# Side-chain changes in an antibody Fv directed at a DUF4286 protein

The target was a DUF4286 domain-containing protein. Its binding site spanned exposed strands, an acidic loop and a helical region bearing both charges.

Target sequence: MIIYNVTINIDDSVHDKWVNWMKTKHIDDVLATGLFHKAKMIKVLVEEEMGGTTYSIQYFTDSKQKLEDYYTYHAPRLREEGARMFGDKMLAFRTELEVLDEFFTRKN

Starting Fv: VH: EVQLVQSGAEVKKPGSSVKVSCKASGGILSRLIVSWVRQAPGQGLEWMGVINPVPGLTNYAQKFQGRVTITADESTSTAYMELSSLRSEDTAVYYCARLLIRENAGNSWGQGTLVTVSS VL: NFMLTQPHSVSESPGKTVTISCTRSSGSLDGTLFQWYQQRPGSAPTTVIYENSKRASGVPDRFSGSIDSSSNSASLTISGLKTEDEADYYCQSLELFDASSVFGGGTKLTVL

Predicted starting complex, target first:
């Protein structure tokens, strides 16, 4: 299981517009590529000195190849849309993560 | 107010490594995005890389990829830049800085650390 | 990859206005912020302009920053020049989609 993680700090001036766009359009557009089967939108609970609000958007895929296909065939157009709408107000870091295991509380 | 205080000057031999520290005084390092910039004698500013300490996200300039490692120690409020395989052209003043600001945050640059690479 | 080009030096008399250009060699300015730094000899740089046009704390309003998307450039303008403005000035492109940065080569401002 591979996670494509995008950590975004979004400026206060566009925060509500960006959150709405993420929830109602952009995440669905990424999932519509067929290369990811799940996404999580997570608020990062830190107060950045530069201001704004930090989110982690995690896209789940079952292979590194699907992630590379996303970079090659889909990422340019999807990133350009975000750049056009929010470019000077959105700071992003990108990481690739691999899920090694999951552990659960035992019920007895 | 946050101040960035760097470690002292170093003299290194070619082929060795240097690790420069940058302590965030009066602030919380996990809230800071810290960049590293160098300046060779008589030359301009050169961006090396950046760390967001939460959750430890880094990005490096392509020129330094494979030779630079930027880390953060939250327990001491200190960021580090390590440059390996030193050459004479790595002689420079190395700065830590807060280059990603959206509000006026006061002093945004450390005082600089001179690293001299000579045999 | 791209470069930022600044004039190597500029000079002007006290009381006059100077503009320092910073031109991006390729790509659009989408997702880019320009920032400007002042550096006096022997000192660390200090921030003059952040987020294209915002003045850092303590910077006089005679300093201004602007961008021109049609020419892929940013400008630092200093009006009412004072001898204390004599310094090196660097533009920086902050690439918001990967948190990377590029510096221009710097401009030496002489106030004659």
């Amino acid at each position: 299981m591979i996670i494509y993680n995008v950590t975004i700090n979004i400026d206060d001036s566009v925060h509500d517009k960006w959150v709405n766009w993420m929830k109602t359009k952009h995440i669905d557009d990424v999932l519509a590529t067929g290369l990811f089967h799940k996404a999580k939108m997570i608020k990062v609970l830190v107060e950045e000195e530069m201001g704004g609000t930090t989110y982690s958007i995690q896209y789940f895929t079952d292979s590194k190849q699907k992630l590379e296909d996303y970079y090659t065939y889909h990422a340019p157009r999807l990133r350009e849309e975000g750049a056009r709408m929010f470019g000077d107000k959105m700071l992003a870091f990108r990481t690739e993560l691999e899920v090694l295991d999951e552990f659960f509380t035992r019920k007895n | 107010e946050v101040q960035l205080v760097q470690s002292g000057a170093e003299v290194k031999k070619p082929g060795s490594s240097v690790k420069v520290s940058c302590k965030a005084s009066g602030g919380i390092l996990s809230r800071l995005i810290v960049s590293w910039v160098r300046q060779a004698p008589g030359q301009g500013l050169e961006w090396m890389g950046v760390i967001n300490p939460v959750p430890g996200l880094t990005n490096y300039a392509q020129k330094f990829q494979g030779r630079v490692t930027i880390t953060a120690d939250e327990s001491t409020s200190t960021a580090y830049m390590e440059l390996s395989s030193l050459r004479s052209e790595d002689t420079a003043v190395y700065y830590c800085a807060r280059l990603l600001i959206r509000e006026n945050a006061g002093n945004s640059w450390g005082q600089g650390t001179l690293v001299t690479v000579s045999s | 990859n791209f470069m930022l080009t600044q004039p190597h030096s500029v000079s002007e008399s006290p009381g006059k206005t100077v503009t320092i250009s910073c031109t991006r060699s390729s790509g659009s300015l989408d997702g880019t912020l320009f920032q400007w730094y002042q550096q006096r000899p022997g000192s660390a740089p200090t921030t003059v302009i952040y987020e294209n046009s915002k003045r850092a704390s303590g910077v006089p309003d005679r300093f201004s920053g602007s961008i021109d998307s049609s020419s892929n450039s940013a400008s630092l303008t200093i009006s009412g020049l004072k001898t204390e403005d004599e310094a090196d000035y660097y533009c920086q492109s902050l690439e918001l989609f990967d948190a990377s940065s590029v510096f221009g080569g710097g401009t030496k401002l002489t106030v004659l």

Numbering is sequential along each chain and follows no antibody scheme. Binder residues are labelled heavy or light, and all others belong to the target. Every effect was judged by comparing modelled interfaces, so structures and outcomes alike were computed rather than measured.

In the starting design, which served as the first lead, heavy R31, L32 and R98 met the acidic E47–E49 loop, and heavy R102 reached N9, D11 and K89. Heavy I33, N52 and L57 joined light A99 around F93, while light L96 and F97 made backbone hydrogen bonds to A92 and R94.

## Design 1

Heavy L32G + light L96G + light D98G, placed in the current lead, shifted predicted binding unfavourably. Heavy L32 had rested against E49 and light L96 against D88 and L91, whereas light D98 was peripheral. The variant could not be positioned reliably, but glycine probably removed packing and loosened the loops.

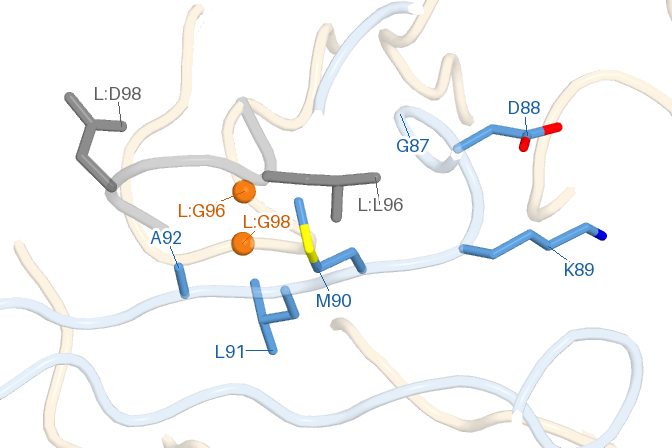
Light L96G + light D98G are overlaid on the earlier pose near D88, L91 and A92, with old side chains grey, new ones orange and target residues blue. Dashes in these pictures mark polar contacts in a single prediction; the discussion ignores those that don't recur across predictions.

## Design 2

With heavy L100Q + heavy I101V + light F97I in place, predicted engagement was poorer than with the current lead. Heavy L100 had contacted L91 and light F97 had contacted A83, while heavy I101 had no stable partner. No dependable pose emerged, although a polar glutamine may have suited L91 poorly.

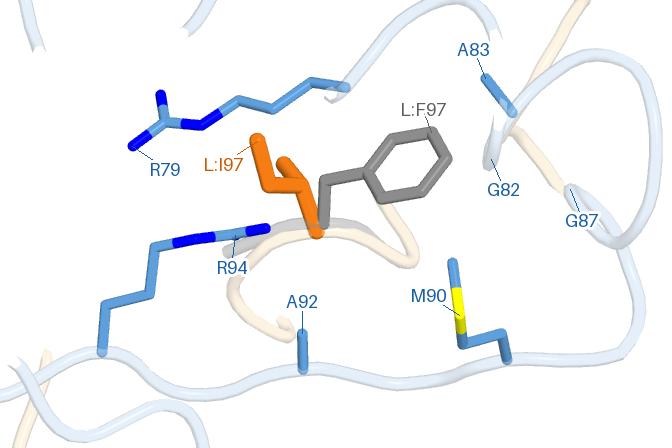
Light F97I is overlaid on the earlier pose near R79, A83 and R94.

## Design 3

In the heavy R98H + heavy E103D + light D98Y variant, the modelled interaction was weakened. Of the replaced residues, only heavy R98 had made a firm contact, a salt bridge to E49. The new arrangement was uncertain, but a shorter, largely neutral histidine would be unlikely to keep that bridge.

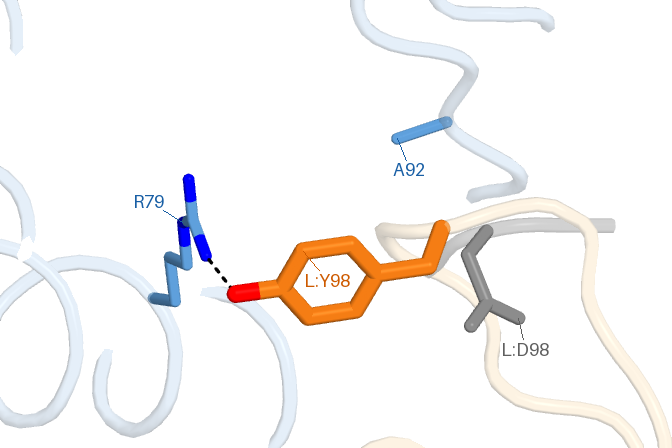
Light D98Y is shown with R79 and A92.

## Design 4

Heavy V50I + heavy N52E yielded a binder expected to grip less firmly than the current lead. Heavy N52 had lain against F93, which heavy V50 only grazed. The model settled on no clear pose, so repulsion between the new glutamate and the acidic loop remained a conjecture.

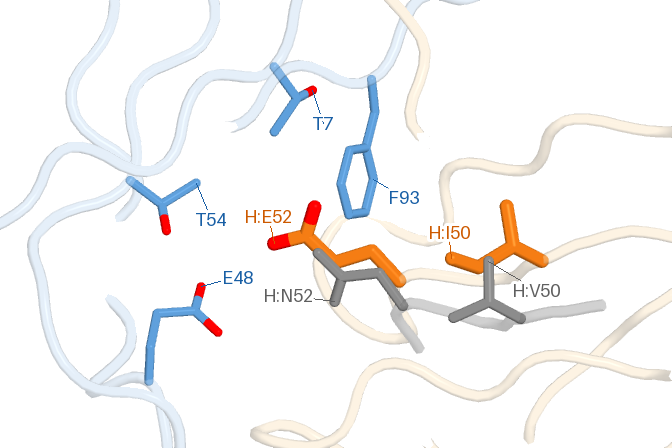
Heavy V50I + heavy N52E are shown with T7, E48 and F93.

## Design 5

Predicted binding of the heavy V50W + light A99R variant was impaired. Both original residues were small and bordered F93, with light A99 making the fuller contact. Two bulky replacements may have crowded the ring, though no trustworthy pose was available to show this.

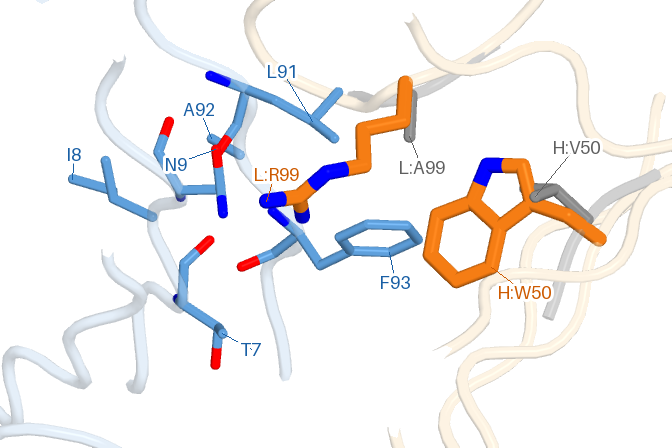
Heavy V50W + light A99R are overlaid on the earlier pose near N9, L91 and F93.

## Design 6

Introducing heavy I33V + heavy R102L + light L33F moved computed binding in an unfavourable direction. Heavy R102 had paired with D11 and hydrogen-bonded to N9 and the K89 backbone, which a leucine side chain cannot do. Packing of heavy I33 on M50 and F93, or light L33 on D88, may also have suffered, but the new geometry was unresolved.

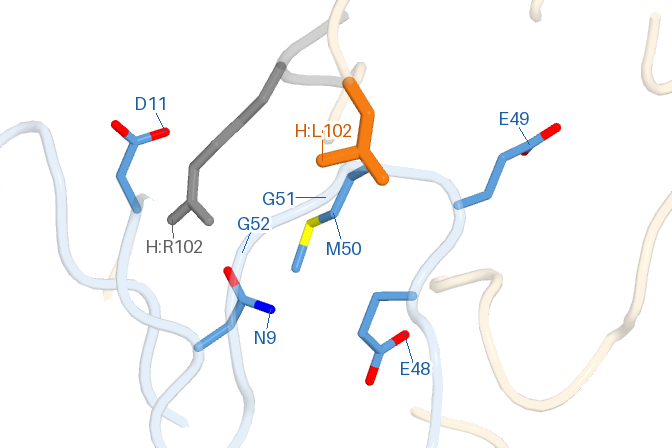
Heavy R102L is overlaid on the earlier pose near N9, D11 and M50.

## Design 7

With heavy V34I + heavy V54A, the target was predicted to be engaged better than by the current lead. Heavy A54 settled against V46, where valine had made no lasting contact, perhaps because the smaller side chain allowed a closer approach. Heavy position 34 had no steady partner before or after, though an indirect contribution was possible. Both changes were carried forward.

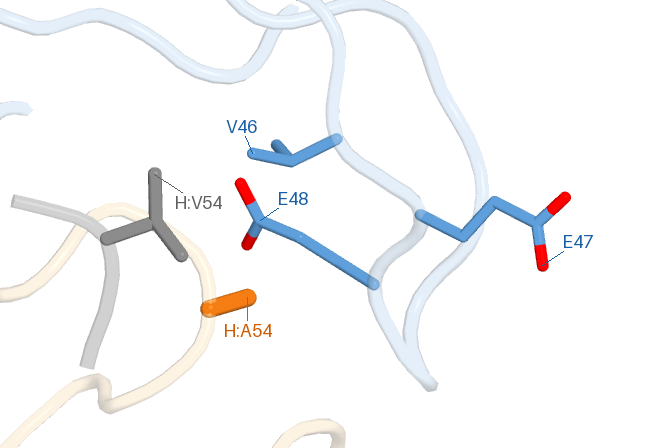
Heavy V54A is shown with V46, E47 and E48.

## Design 8

In the heavy N52H + heavy E103V + light S28K variant, the predicted interaction was greatly strengthened. Heavy H52 kept the E48 hydrogen bond and F93 contact that asparagine made in the current lead, and added packing against E48. Heavy V103 met E49 and M50, where glutamate had found no partner and may have been repelled by the acidic loop. Light K28 merely brushed E80.

Nearby, heavy I101 gained contact with M50 and L91, and heavy R102 bonded to the M50 backbone, while light F97 left A83. This design became the current lead.

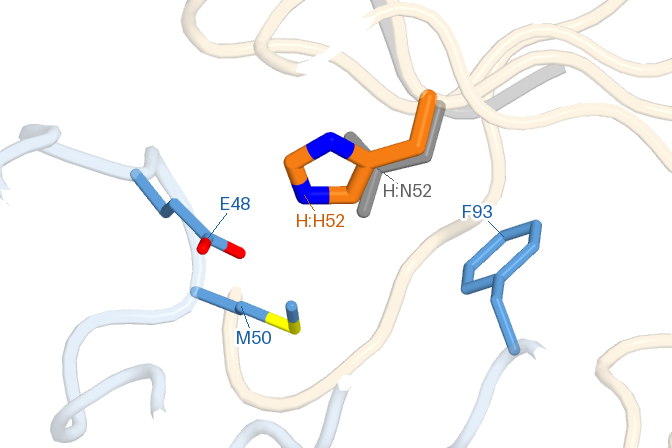
Heavy N52H is shown with E48, M50 and F93.

## Design 9

Heavy H52N + light F97V gave a binder predicted to hold the target far less firmly than the current lead. Asparagine retained the hydrogen bond to E48 but not the packing, and valine did likewise at R94. Heavy I101 also withdrew from M50 and L91. Both smaller side chains apparently covered less of the target, and either could have driven the loss.

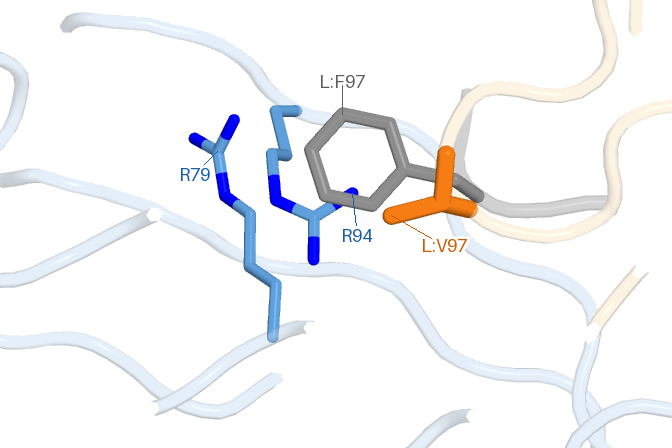
Light F97V is shown with R79 and R94.

## Design 10

For heavy R102K + light L96I, modelled binding was severely impaired. Lysine still touched M50 but lost the D11 salt bridge and the hydrogen bonds to N9, M50 and K89. This suggested that arginine's branched head group mattered beyond its charge. Light I96 exchanged D88 for M90 and kept its backbone bond to A92.

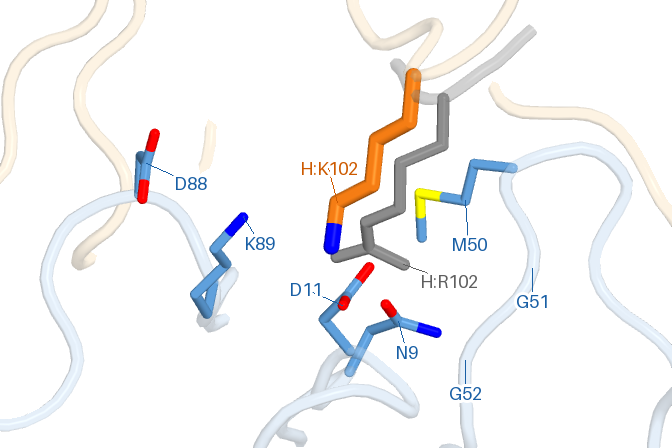
Heavy R102K is shown with N9, D11, M50 and K89.

## Design 11

Light L96M + light F97D, added to the current lead, shifted predicted binding favourably. The flexible methionine retained D88, L91 and the A92 bond while also reaching G87 and M90. Aspartate formed salt bridges with R79 and R94, whose charges phenylalanine could not complement. Broader packing and charge pairing plausibly both helped, and the two changes were kept.

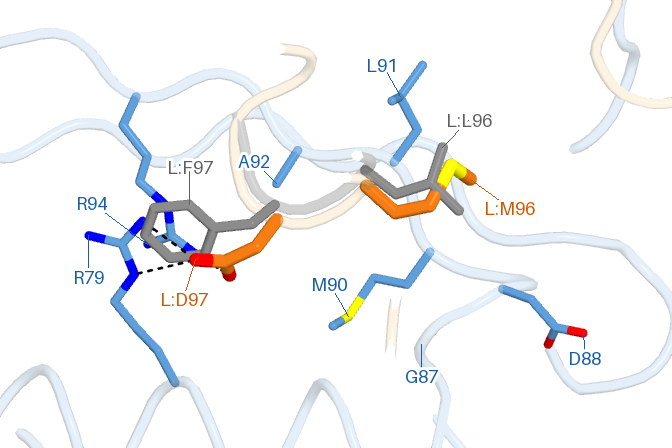
Light L96M + light F97D are shown with R79, G87, M90, L91 and R94.

## Design 12

With heavy R98H + heavy V103H + light D98L in place, computed engagement was far worse than with the current lead. Heavy H98 lost the E49 salt bridge. Heavy H103 moved from E49 to M50, where it bonded to the backbone, and light L98 remained marginal. The looser hold on E49 probably outweighed the new bond.

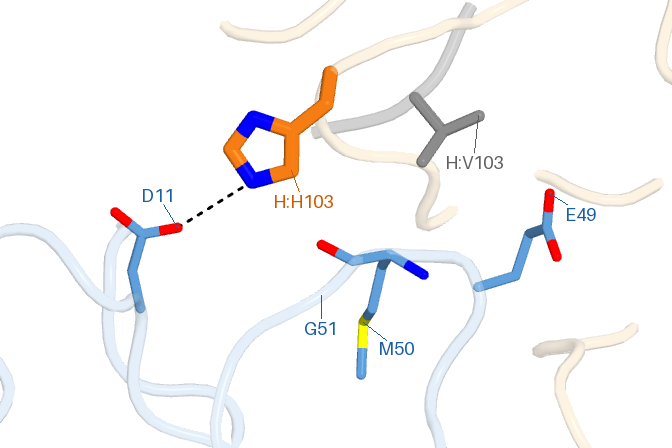
Heavy V103H is shown with E49, M50 and G51.

## Design 13

In the heavy L32K + heavy H52V variant, the predicted interaction was sharply weakened. Lysine added a salt bridge to E49, but valine, whose side chain cannot hydrogen-bond, kept F93 and gave up E48. Heavy I101 also lost M50 and L91. The extra charge pair seemingly could not offset these losses.

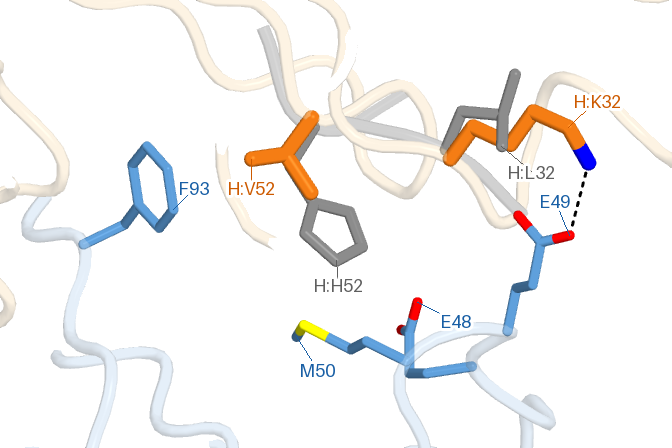
Heavy L32K + heavy H52V are shown with E48, E49, M50 and F93.

## Design 14

Heavy R98Y + light D97Q produced a binder expected to grip less tightly than the current lead. Tyrosine made no stable contact in place of the E49 bridge. Glutamine hydrogen-bonded to R94 but surrendered the bridges to R79 and R94. Neutralising both positions likely cost more than was recovered elsewhere, such as by heavy I33 meeting F93.

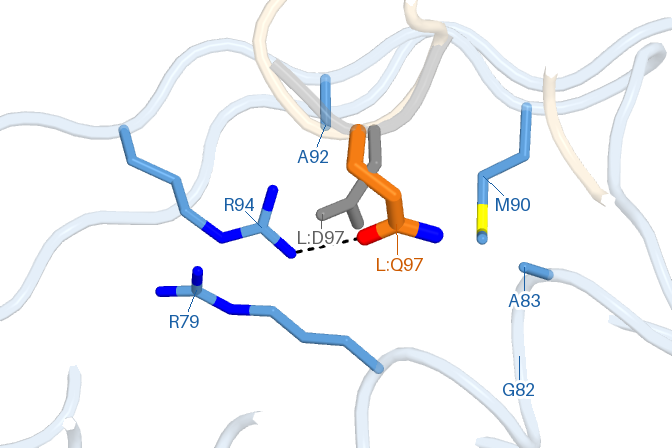
Light D97Q is shown with R79, A92 and R94.

## Design 15

Computed binding of the heavy R102Y + heavy V103I variant was greatly impaired. Heavy R102 had engaged N9, D11 and M50, and heavy V103 had leaned on E49. No reliable placement was obtained, but tyrosine's inability to supply the D11 salt bridge offered a plausible explanation.

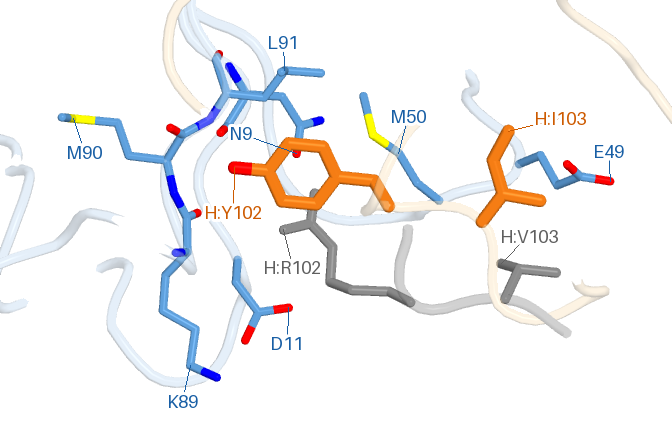
Heavy R102Y + heavy V103I are overlaid on the earlier pose near N9, D11, E49 and M50.

## What the target asks of a binder

Design 11 ranked best overall, far above the start in predicted binding, although its modelled interface was only moderately confident. It carried heavy V34I + N52H + V54A + E103V and light S28K + L96M + F97D.

Final Fv: VH: EVQLVQSGAEVKKPGSSVKVSCKASGGILSRLIISWVRQAPGQGLEWMGVIHPAPGLTNYAQKFQGRVTITADESTSTAYMELSSLRSEDTAVYYCARLLIRVNAGNSWGQGTLVTVSS VL: NFMLTQPHSVSESPGKTVTISCTRSSGKLDGTLFQWYQQRPGSAPTTVIYENSKRASGVPDRFSGSIDSSSNSASLTISGLKTEDEADYYCQSLEMDDASSVFGGGTKLTVL

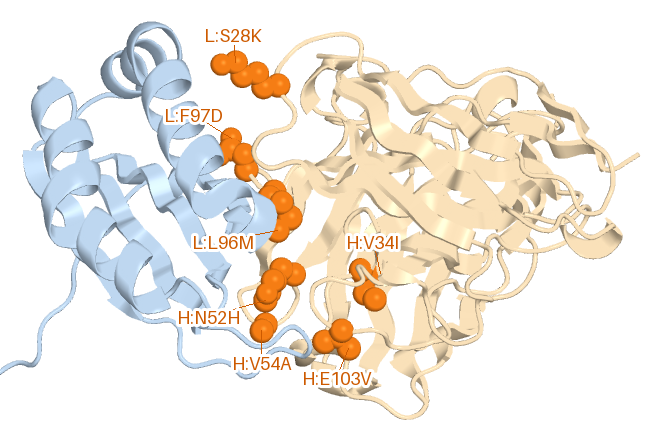
The final complex is shown with the target pale blue, the binder pale orange and side chains that differ from the start as orange spheres.

Because changes always came in groups, the preferences at single positions are inferences. On the acidic side of the site, the predictions favoured arginines at heavy 98 and 102, facing E49 and D11, alongside the unvaried heavy R31 at E47. They also favoured histidine at heavy 52, spanning E48 and F93, a small residue at heavy 54 beside V46, and an uncharged valine at heavy 103 against E49. In the light chain, they preferred a long, flexible nonpolar residue at 96 over G87–L91 and aspartate at 97 between R79 and R94.

The predictions argued against replacing heavy R98 or R102, the latter even with lysine, and against placing acidic groups near E47–E49. Bulky residues at heavy 50 and light 99 around F93, and glycine at positions that supplied packing, were likewise disfavoured.